Researcher: The target is the iron-regulated protein FrpC from Pseudomonas savastanoi: MIHGGGGNDTFIFNAGYGYLEIDNAYSAGEAPILKFGVGITAASLTVTTTPSGNSLIITDGIEGDQVVLDYSLLYPNNGVKQIQFSDGSNMTDSQLIDLIGINSHENVVDHVS

The starting design is a 66-residue minibinder: SPLDRLPPGPAGRAQYEAAYRRNLAYLRSLRERGILSDEQARSNAAEFVRKIRARDPDFEPKESLN

Backbone model:
């Protein structure tokens, strides 16, 4: 588990890392980033919620890999504001949330532009 | 927690009310987008009230999620 101290932190998640839990409350005007390493694309991601519905769970198709964004569905500024990929593309927190339950075939990602 | 920087007890009550309204707006948005079920949104709103009441036991929400 990583506790963010607020601010504009960047959290790194490389393929095969395993379990990462981010508990990060930030202020309006701050823009913390979760950056995925080589081998992880927006198309790779599956996003679900914890059973309570208060947190996001992100998986990348690699067995054992999981990122949890604590309380991101309870508080508007918890977790990260932007997702970045190694190819230079990005996704907002709102776009990430829109992937919940849609499916792992990533049809929603094609509408990012 | 977004409450941690606010005054504890009744001194923070106006700020807790404002935070609660903002939280409801967020939860309504998530429900309207199909992200949370009605039950999940209600559960999250109740959790936020419990967190406020840990700081101000007499807090009474003036709005409901619907």
């Amino acid at each position: 588990m990583i506790h963010g101290g607020g601010g504009n932190d960047t959290f790194i998640f490389n393929a095969g890392y395993g379990y990462l839990e981010i508990d990060n409350a930030y202020s309006a005007g701050e823009a913390p980033i979760l950056k995925f390493g080589v081998g992880i694309t927006a198309a790779s991601l599956t996003v679900t919620t914890t059973p309570s519905g208060n947190s996001l769970i992100i998986t990348d198709g690699i067995e054992g890999d999981q990122v949890v964004l604590d309380y991101s569905l309870l508080y508007p500024n918890n977790g990260v504001k932007q997702i970045q990929f190694s190819d230079g593309s990005n996704m907002t927190d709102s776009q990430l949330i829109d992937l919940i339950g849609i499916n792992s075939h990533e049809n929603v990602v094609d509408h990012v532009s | 927690s977004p409450l941690d920087r606010l005054p504890p007890g009744p001194a923070g009550r106006a700020q807790y009310e404002a935070a609660y309204r903002r939280n409801l707006a967020y939860l309504r948005s998530l429900r309207e987008r199909g992200i949370l079920s009605d039950e999940q949104a209600r559960s999250n709103a109740a959790e936020f009230v419990r967190k406020i009441r840990a700081r101000d036991p007499d807090f009474e929400p003036k709005e409901s999620l619907n």

Where do they meet?

Modeller: Mainly at the target's loop from Ser72 to Pro76, flanked by Gly53 and Asn54 and by a helix bearing Ser94, Ile97, Asp98 and Ile100. The binder presents two helices and their connecting loop. All structures and binding changes here are computed, with no confirmation by measurement.

Researcher: Does changing Ile35 to Phe, in the binder's connecting loop, tend to improve or spoil binding?

Modeller: It is predicted to spoil it. Ile35 nestles against the target's Leu73, Ile97 and Ile100. The ring may be too bulky there, but the variant has no reliable pose, so that explanation is uncertain.

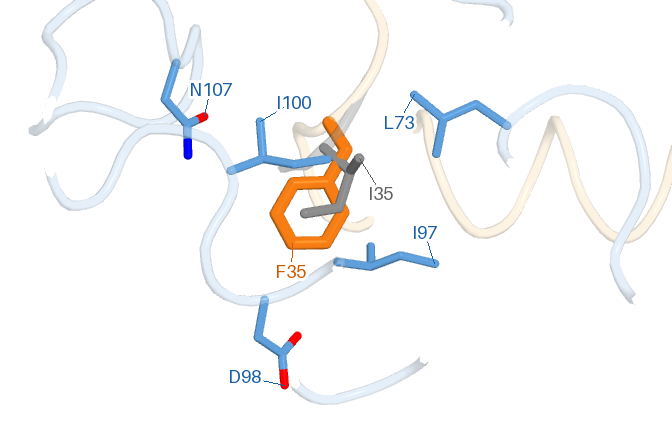
Ile35 to Phe near Leu73, Ile97 and Ile100, with the old side chain gray, the new one orange and target residues blue. Dashes in these pictures mark polar contacts in a single prediction; a bond that most other predictions lack is treated as absent in the text.

Researcher: Does Asn44 to Arg, in the binder's second helix, gain or lose affinity?

Modeller: It loses predicted affinity. Asn44 hydrogen-bonds to the target backbone at Gly53 and Leu73. Arg keeps those bonds and adds others to Ser52 and Asn54, so the contacts don't explain the loss. Perhaps confining a long, charged side chain costs more than it returns.

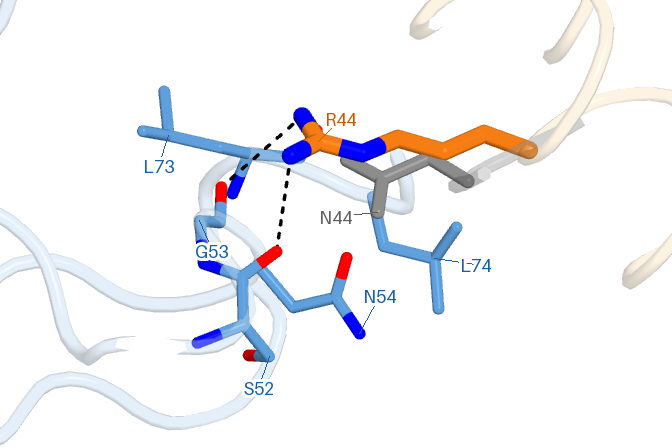
Asn44 to Arg beside the target's Ser52, Gly53, Asn54 and Leu73.

Researcher: Is Ala19 to Met, in the first helix, expected to enhance or reduce affinity?

Modeller: It is expected to enhance it, and Met19 enters the template, the best design so far. Neither residue makes lasting contact with the target. The binder's Glu47 gains a hydrogen bond to the target's Asn54, so the benefit may be indirect.

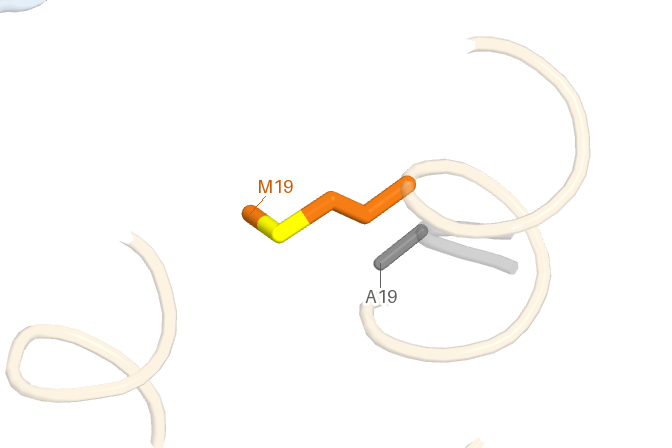
Ala19 to Met, with no target residue close enough to draw.

Researcher: Should Arg22 to His, in the first helix, with Gln40 to Lys, in the second, be avoided?

Modeller: Not necessarily; the pair is predicted to be neutral, and the template stays. His22, like Arg, only grazes the target's Pro76. Lys40 turns a glancing contact into a hydrogen bond to the target's Pro51 backbone and contact with Ser52, without net benefit.

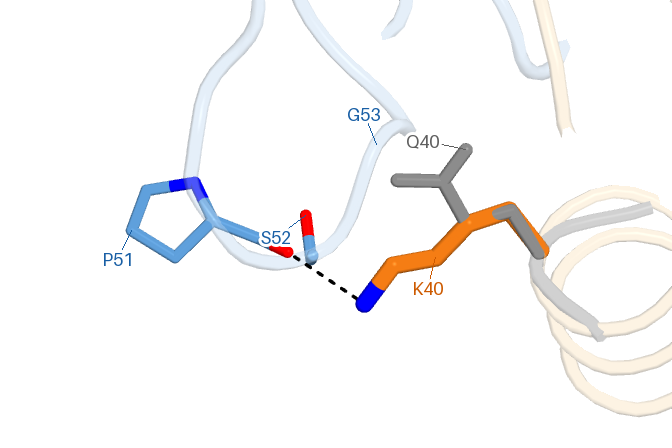
Gln40 to Lys near the target's Pro51, Ser52 and Gly53.

Researcher: Do Ala41 to Val and Lys51 to Tyr, both in the second helix, improve or spoil binding?

Modeller: Together they spoil it in the prediction. Position 41 has no stable target contact either way. Lys51 lies against the target's Leu74, whereas Tyr only brushes Tyr71, Leu74 and Tyr75. A flexible chain may fit better than a rigid ring, though Val41 could also be responsible.

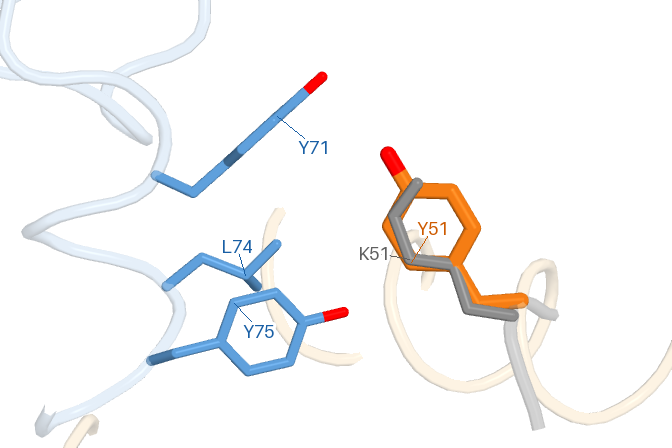
Lys51 to Tyr near the target's Tyr71, Leu74 and Tyr75.

Researcher: Does Ile35 to Val gain or lose affinity against the template?

Modeller: Neither; computed affinity is conserved, and Ile stays. Val, a carbon shorter, still meets the target's Leu73 and Ile97 but no longer Ile100. That last contact seems dispensable.

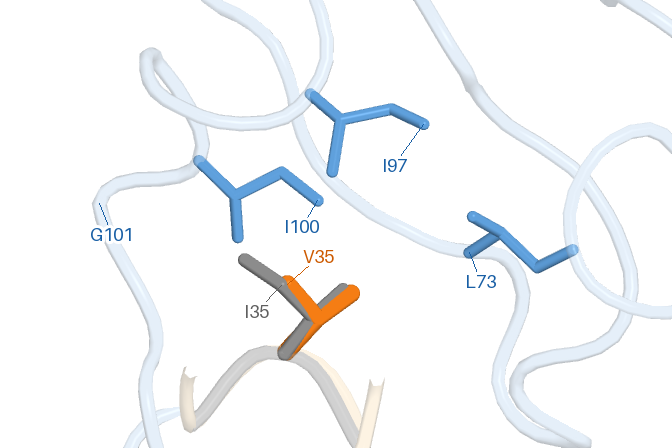
Ile35 to Val beside the target's Leu73, Ile97 and Ile100.

Researcher: Is Leu30 to Met, in the first helix, with Asn44 to Leu expected to be enhancing or reducing?

Modeller: Reducing, by the prediction. Met30 loosens the contact Leu had with the target's Leu73. Leu44 fills roughly Asn's place but cannot hydrogen-bond to the Gly53 and Leu73 backbone. The binder's Tyr26 also loses contact with Leu74 and Tyr75, and Ile35 with Leu73. Covering backbone groups without pairing them is probably costly, but neither change is isolated.

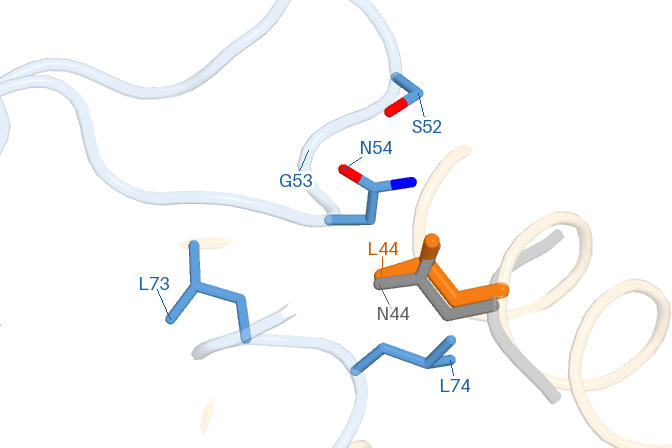
Asn44 to Leu among the target's Gly53, Asn54, Leu73 and Leu74.

Researcher: Should Arg33 to Met, at the end of the first helix, be avoided?

Modeller: Yes, predicted binding drops. Arg33 hydrogen-bonds to the target's Ser94, backbone included, and forms a salt bridge with Asp98. Uncharged Met merely skims Ile97 and Asp98. New links from the binder's Arg5 to the target's Glu30, and from Gln40 to Pro51, apparently don't compensate.

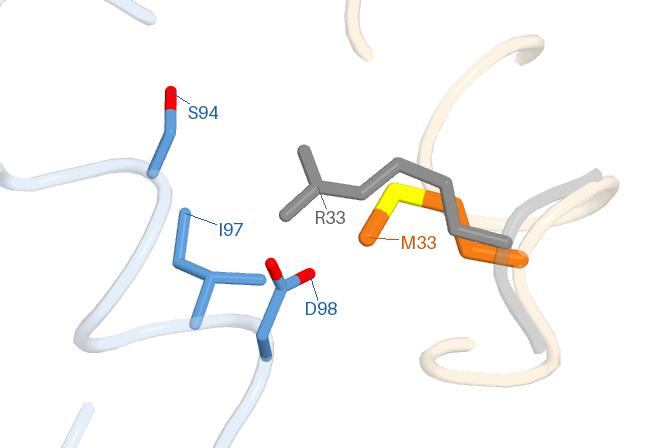
Arg33 to Met near the target's Ser94, Ile97 and Asp98.

Researcher: Do Arg22 to Glu and Leu27 to Met, both in the first helix, improve or spoil binding?

Modeller: They are predicted to improve it, and both join the template. Leu27 hardly reaches the target's Leu73 and Leu74, while the longer Met settles against Leu74. Glu22 gives up Arg's faint contact with Pro76 and Asn77. Better hydrophobic packing is a plausible cause, but the charge reversal may contribute.

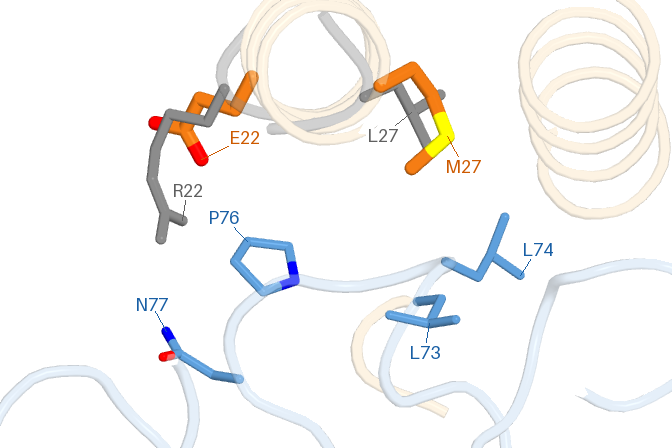
Leu27 to Met and Arg22 to Glu near the target's Leu73, Leu74, Pro76 and Asn77.

Researcher: Does Asn23 to Gln, in the same helix, gain or lose affinity?

Modeller: It gains modelled affinity and is carried forward. Gln keeps Asn's hydrogen bond to the target's Leu74 backbone and also rests against Tyr75. The binder's Met19 now contacts Tyr75, Glu22 hydrogen-bonds to it, and Phe48 meets Leu74. The extra methylene seems to let the neighbours close around this loop.

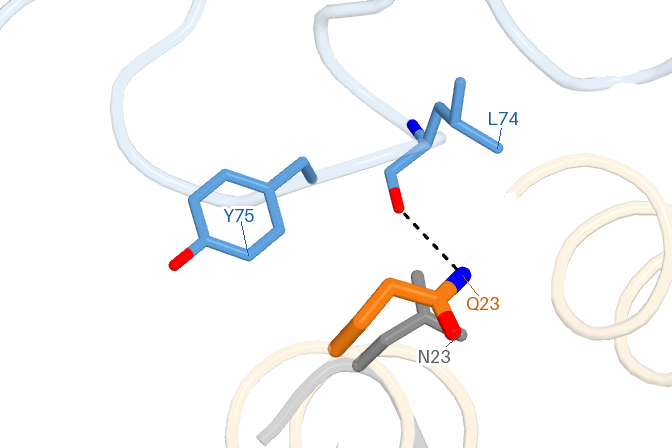
Asn23 to Gln beside the target's Leu74 and Tyr75.

Researcher: Is Gln40 to Glu expected to enhance or reduce affinity?

Modeller: It is expected to do neither, so Gln stays. Contact with the target's Gly53 fades, and the binder's Glu47 slips off Leu74. With the earlier Lys variant, this suggests charge matters little at position 40.

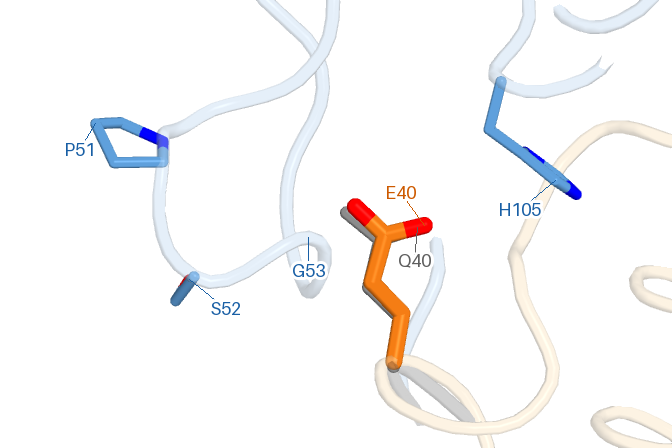
Gln40 to Glu near the target's Pro51, Ser52 and Gly53.

Researcher: Should Glu22 to Phe be avoided?

Modeller: Yes, computed binding falls. Glu22 touches and hydrogen-bonds to the target's Tyr75; Phe cannot form that bond and lies against Pro76 instead. The binder's Met19 and Gln23 lose Tyr75 and Tyr26 loses Leu74, although Lys51 gains Tyr75. Glu probably helps hold this cluster together.

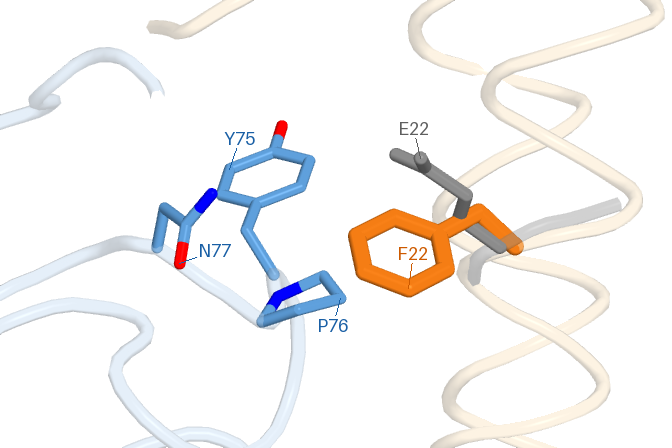
Glu22 to Phe near the target's Tyr75, Pro76 and Asn77.

Researcher: Does Arg5 to Asn, in the binder's opening loop, with Met19 to Ala improve or spoil binding?

Modeller: The pair is predicted to spoil it. Asn5 drops a marginal contact with the target's Gly5 and Gly6, and Ala19 is too short to reach Tyr75. Lys51 gains Tyr75, but Glu22's hydrogen bond and Gln23's contact with it disappear, as does Phe48's contact with Leu74. Met's earlier benefit points to position 19, without clearing Asn5.

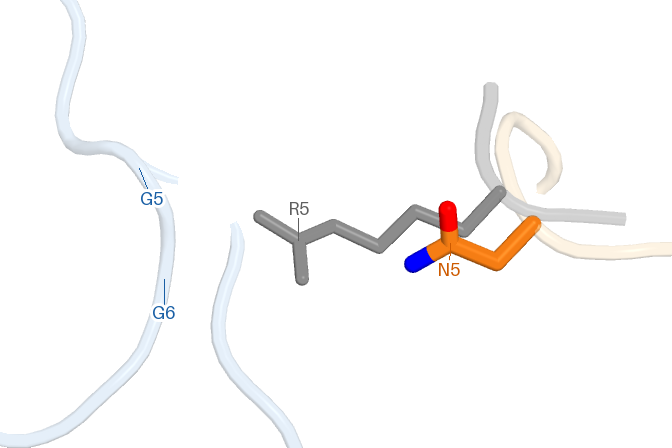
Arg5 to Asn near the target's Gly5 and Gly6.

Researcher: Does Glu47 to Trp, in the second helix, gain or lose affinity?

Modeller: It loses affinity in the prediction. Trp retains contact with the target's Leu74 and adds Tyr71, but forfeits Glu's hydrogen bond to Asn54. The binder's Lys51 also loses Leu74, while Ile35 regains Leu73. Added hydrophobic surface seems a poor trade for the polar partner.

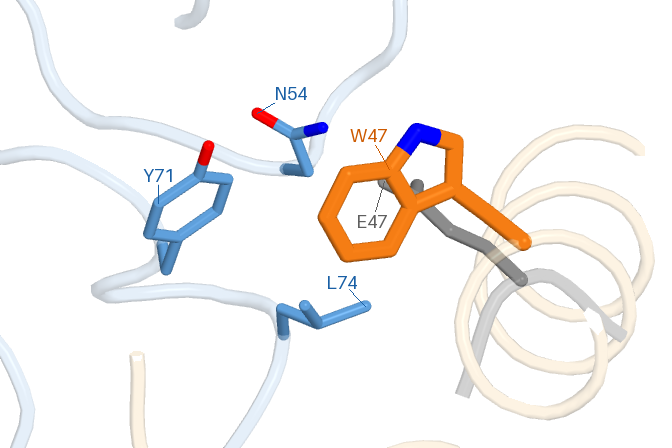
Glu47 to Trp near the target's Asn54, Tyr71 and Leu74.

Researcher: Is Pro2 to Phe, in the opening loop, with Gln40 to Thr expected to be enhancing or reducing?

Modeller: Expected to be enhancing, and both enter the template. Pro2 touches the target's Ala25 and Tyr75, whereas Phe meets Tyr75 and Asn78. Thr40 keeps Gln's contact with Gly53, though the binder's Leu36 loses its own. An aromatic neighbour may suit Tyr75, but the credit cannot be divided.

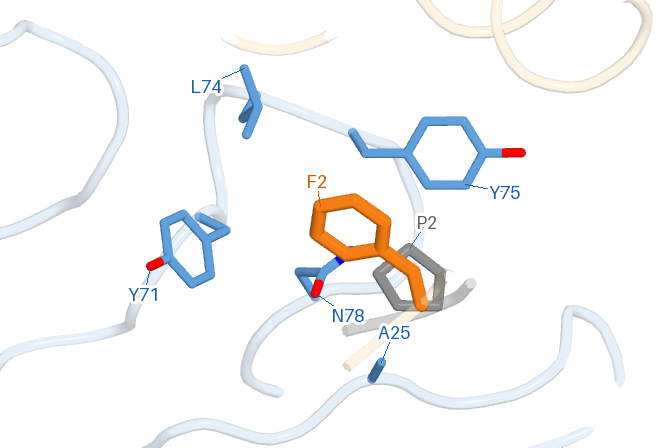
Pro2 to Phe near the target's Ala25, Tyr75 and Asn78.

Researcher: Should Met19 to Ile with Ile35 to Tyr be avoided?

Modeller: Yes, predicted binding drops sharply. Ile19 still touches the target's Tyr75. Tyr35 keeps Ile's contact with Ile97, reaches Ile100 and hydrogen-bonds to Asp98, but the binder's Arg33 loses its hydrogen bonds to Ser94. As with Phe, a ring at position 35 may crowd the site, though Ile19 could share the blame.

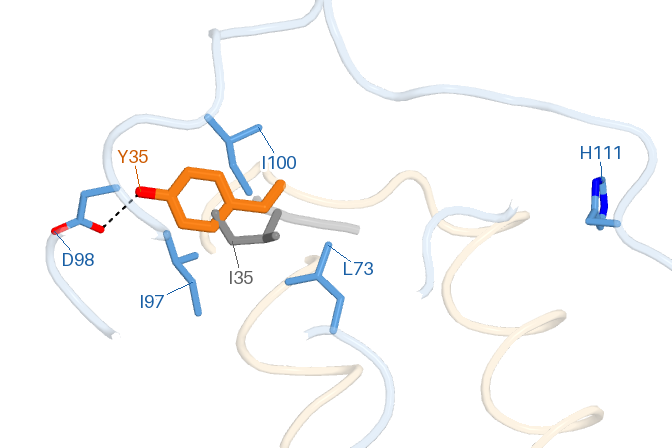
Ile35 to Tyr beside the target's Ile97, Asp98 and Ile100.

Researcher: Which design is best overall?

Modeller: The template carrying Phe2, Met19, Glu22, Gln23, Met27 and Thr40. It is predicted to bind far better than the start, with a confidently modelled interface: SFLDRLPPGPAGRAQYEAMYREQLAYMRSLRERGILSDETARSNAAEFVRKIRARDPDFEPKESLN

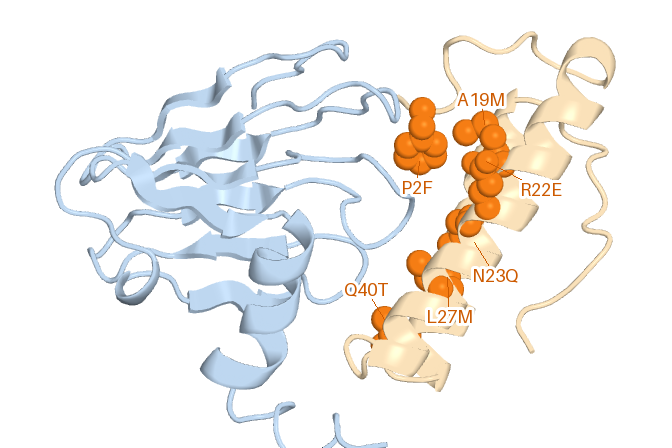
The final complex, with the target pale blue, the binder pale orange and side chains that differ from the start as orange spheres.

Researcher: What does this target want from a binder?

Modeller: The predictions favor a close hydrophobic wrap around its Leu73, Leu74 and Tyr75, supplied by the binder's Phe2, Met19, Tyr26, Met27, Leu30 and Phe48, plus the hydrocarbon stretch of Lys51. They also favor hydrogen bonds to the target's loop backbone: Gln23 to Leu74, Tyr26 to Ser72, and compact Asn44 to Gly53 and Leu73.

Around that core, they favor Glu22 facing the target's Tyr75, Glu47 facing Asn54, and Arg33 engaging Ser94 and Asp98. Position 35 suits a modest branched side chain, Ile or Val, while position 40 appears tolerant. They disfavor rings at 35, Arg at 44, and hydrophobic replacements for the polar partners at 22, 33 and 47, even when these bring new contacts.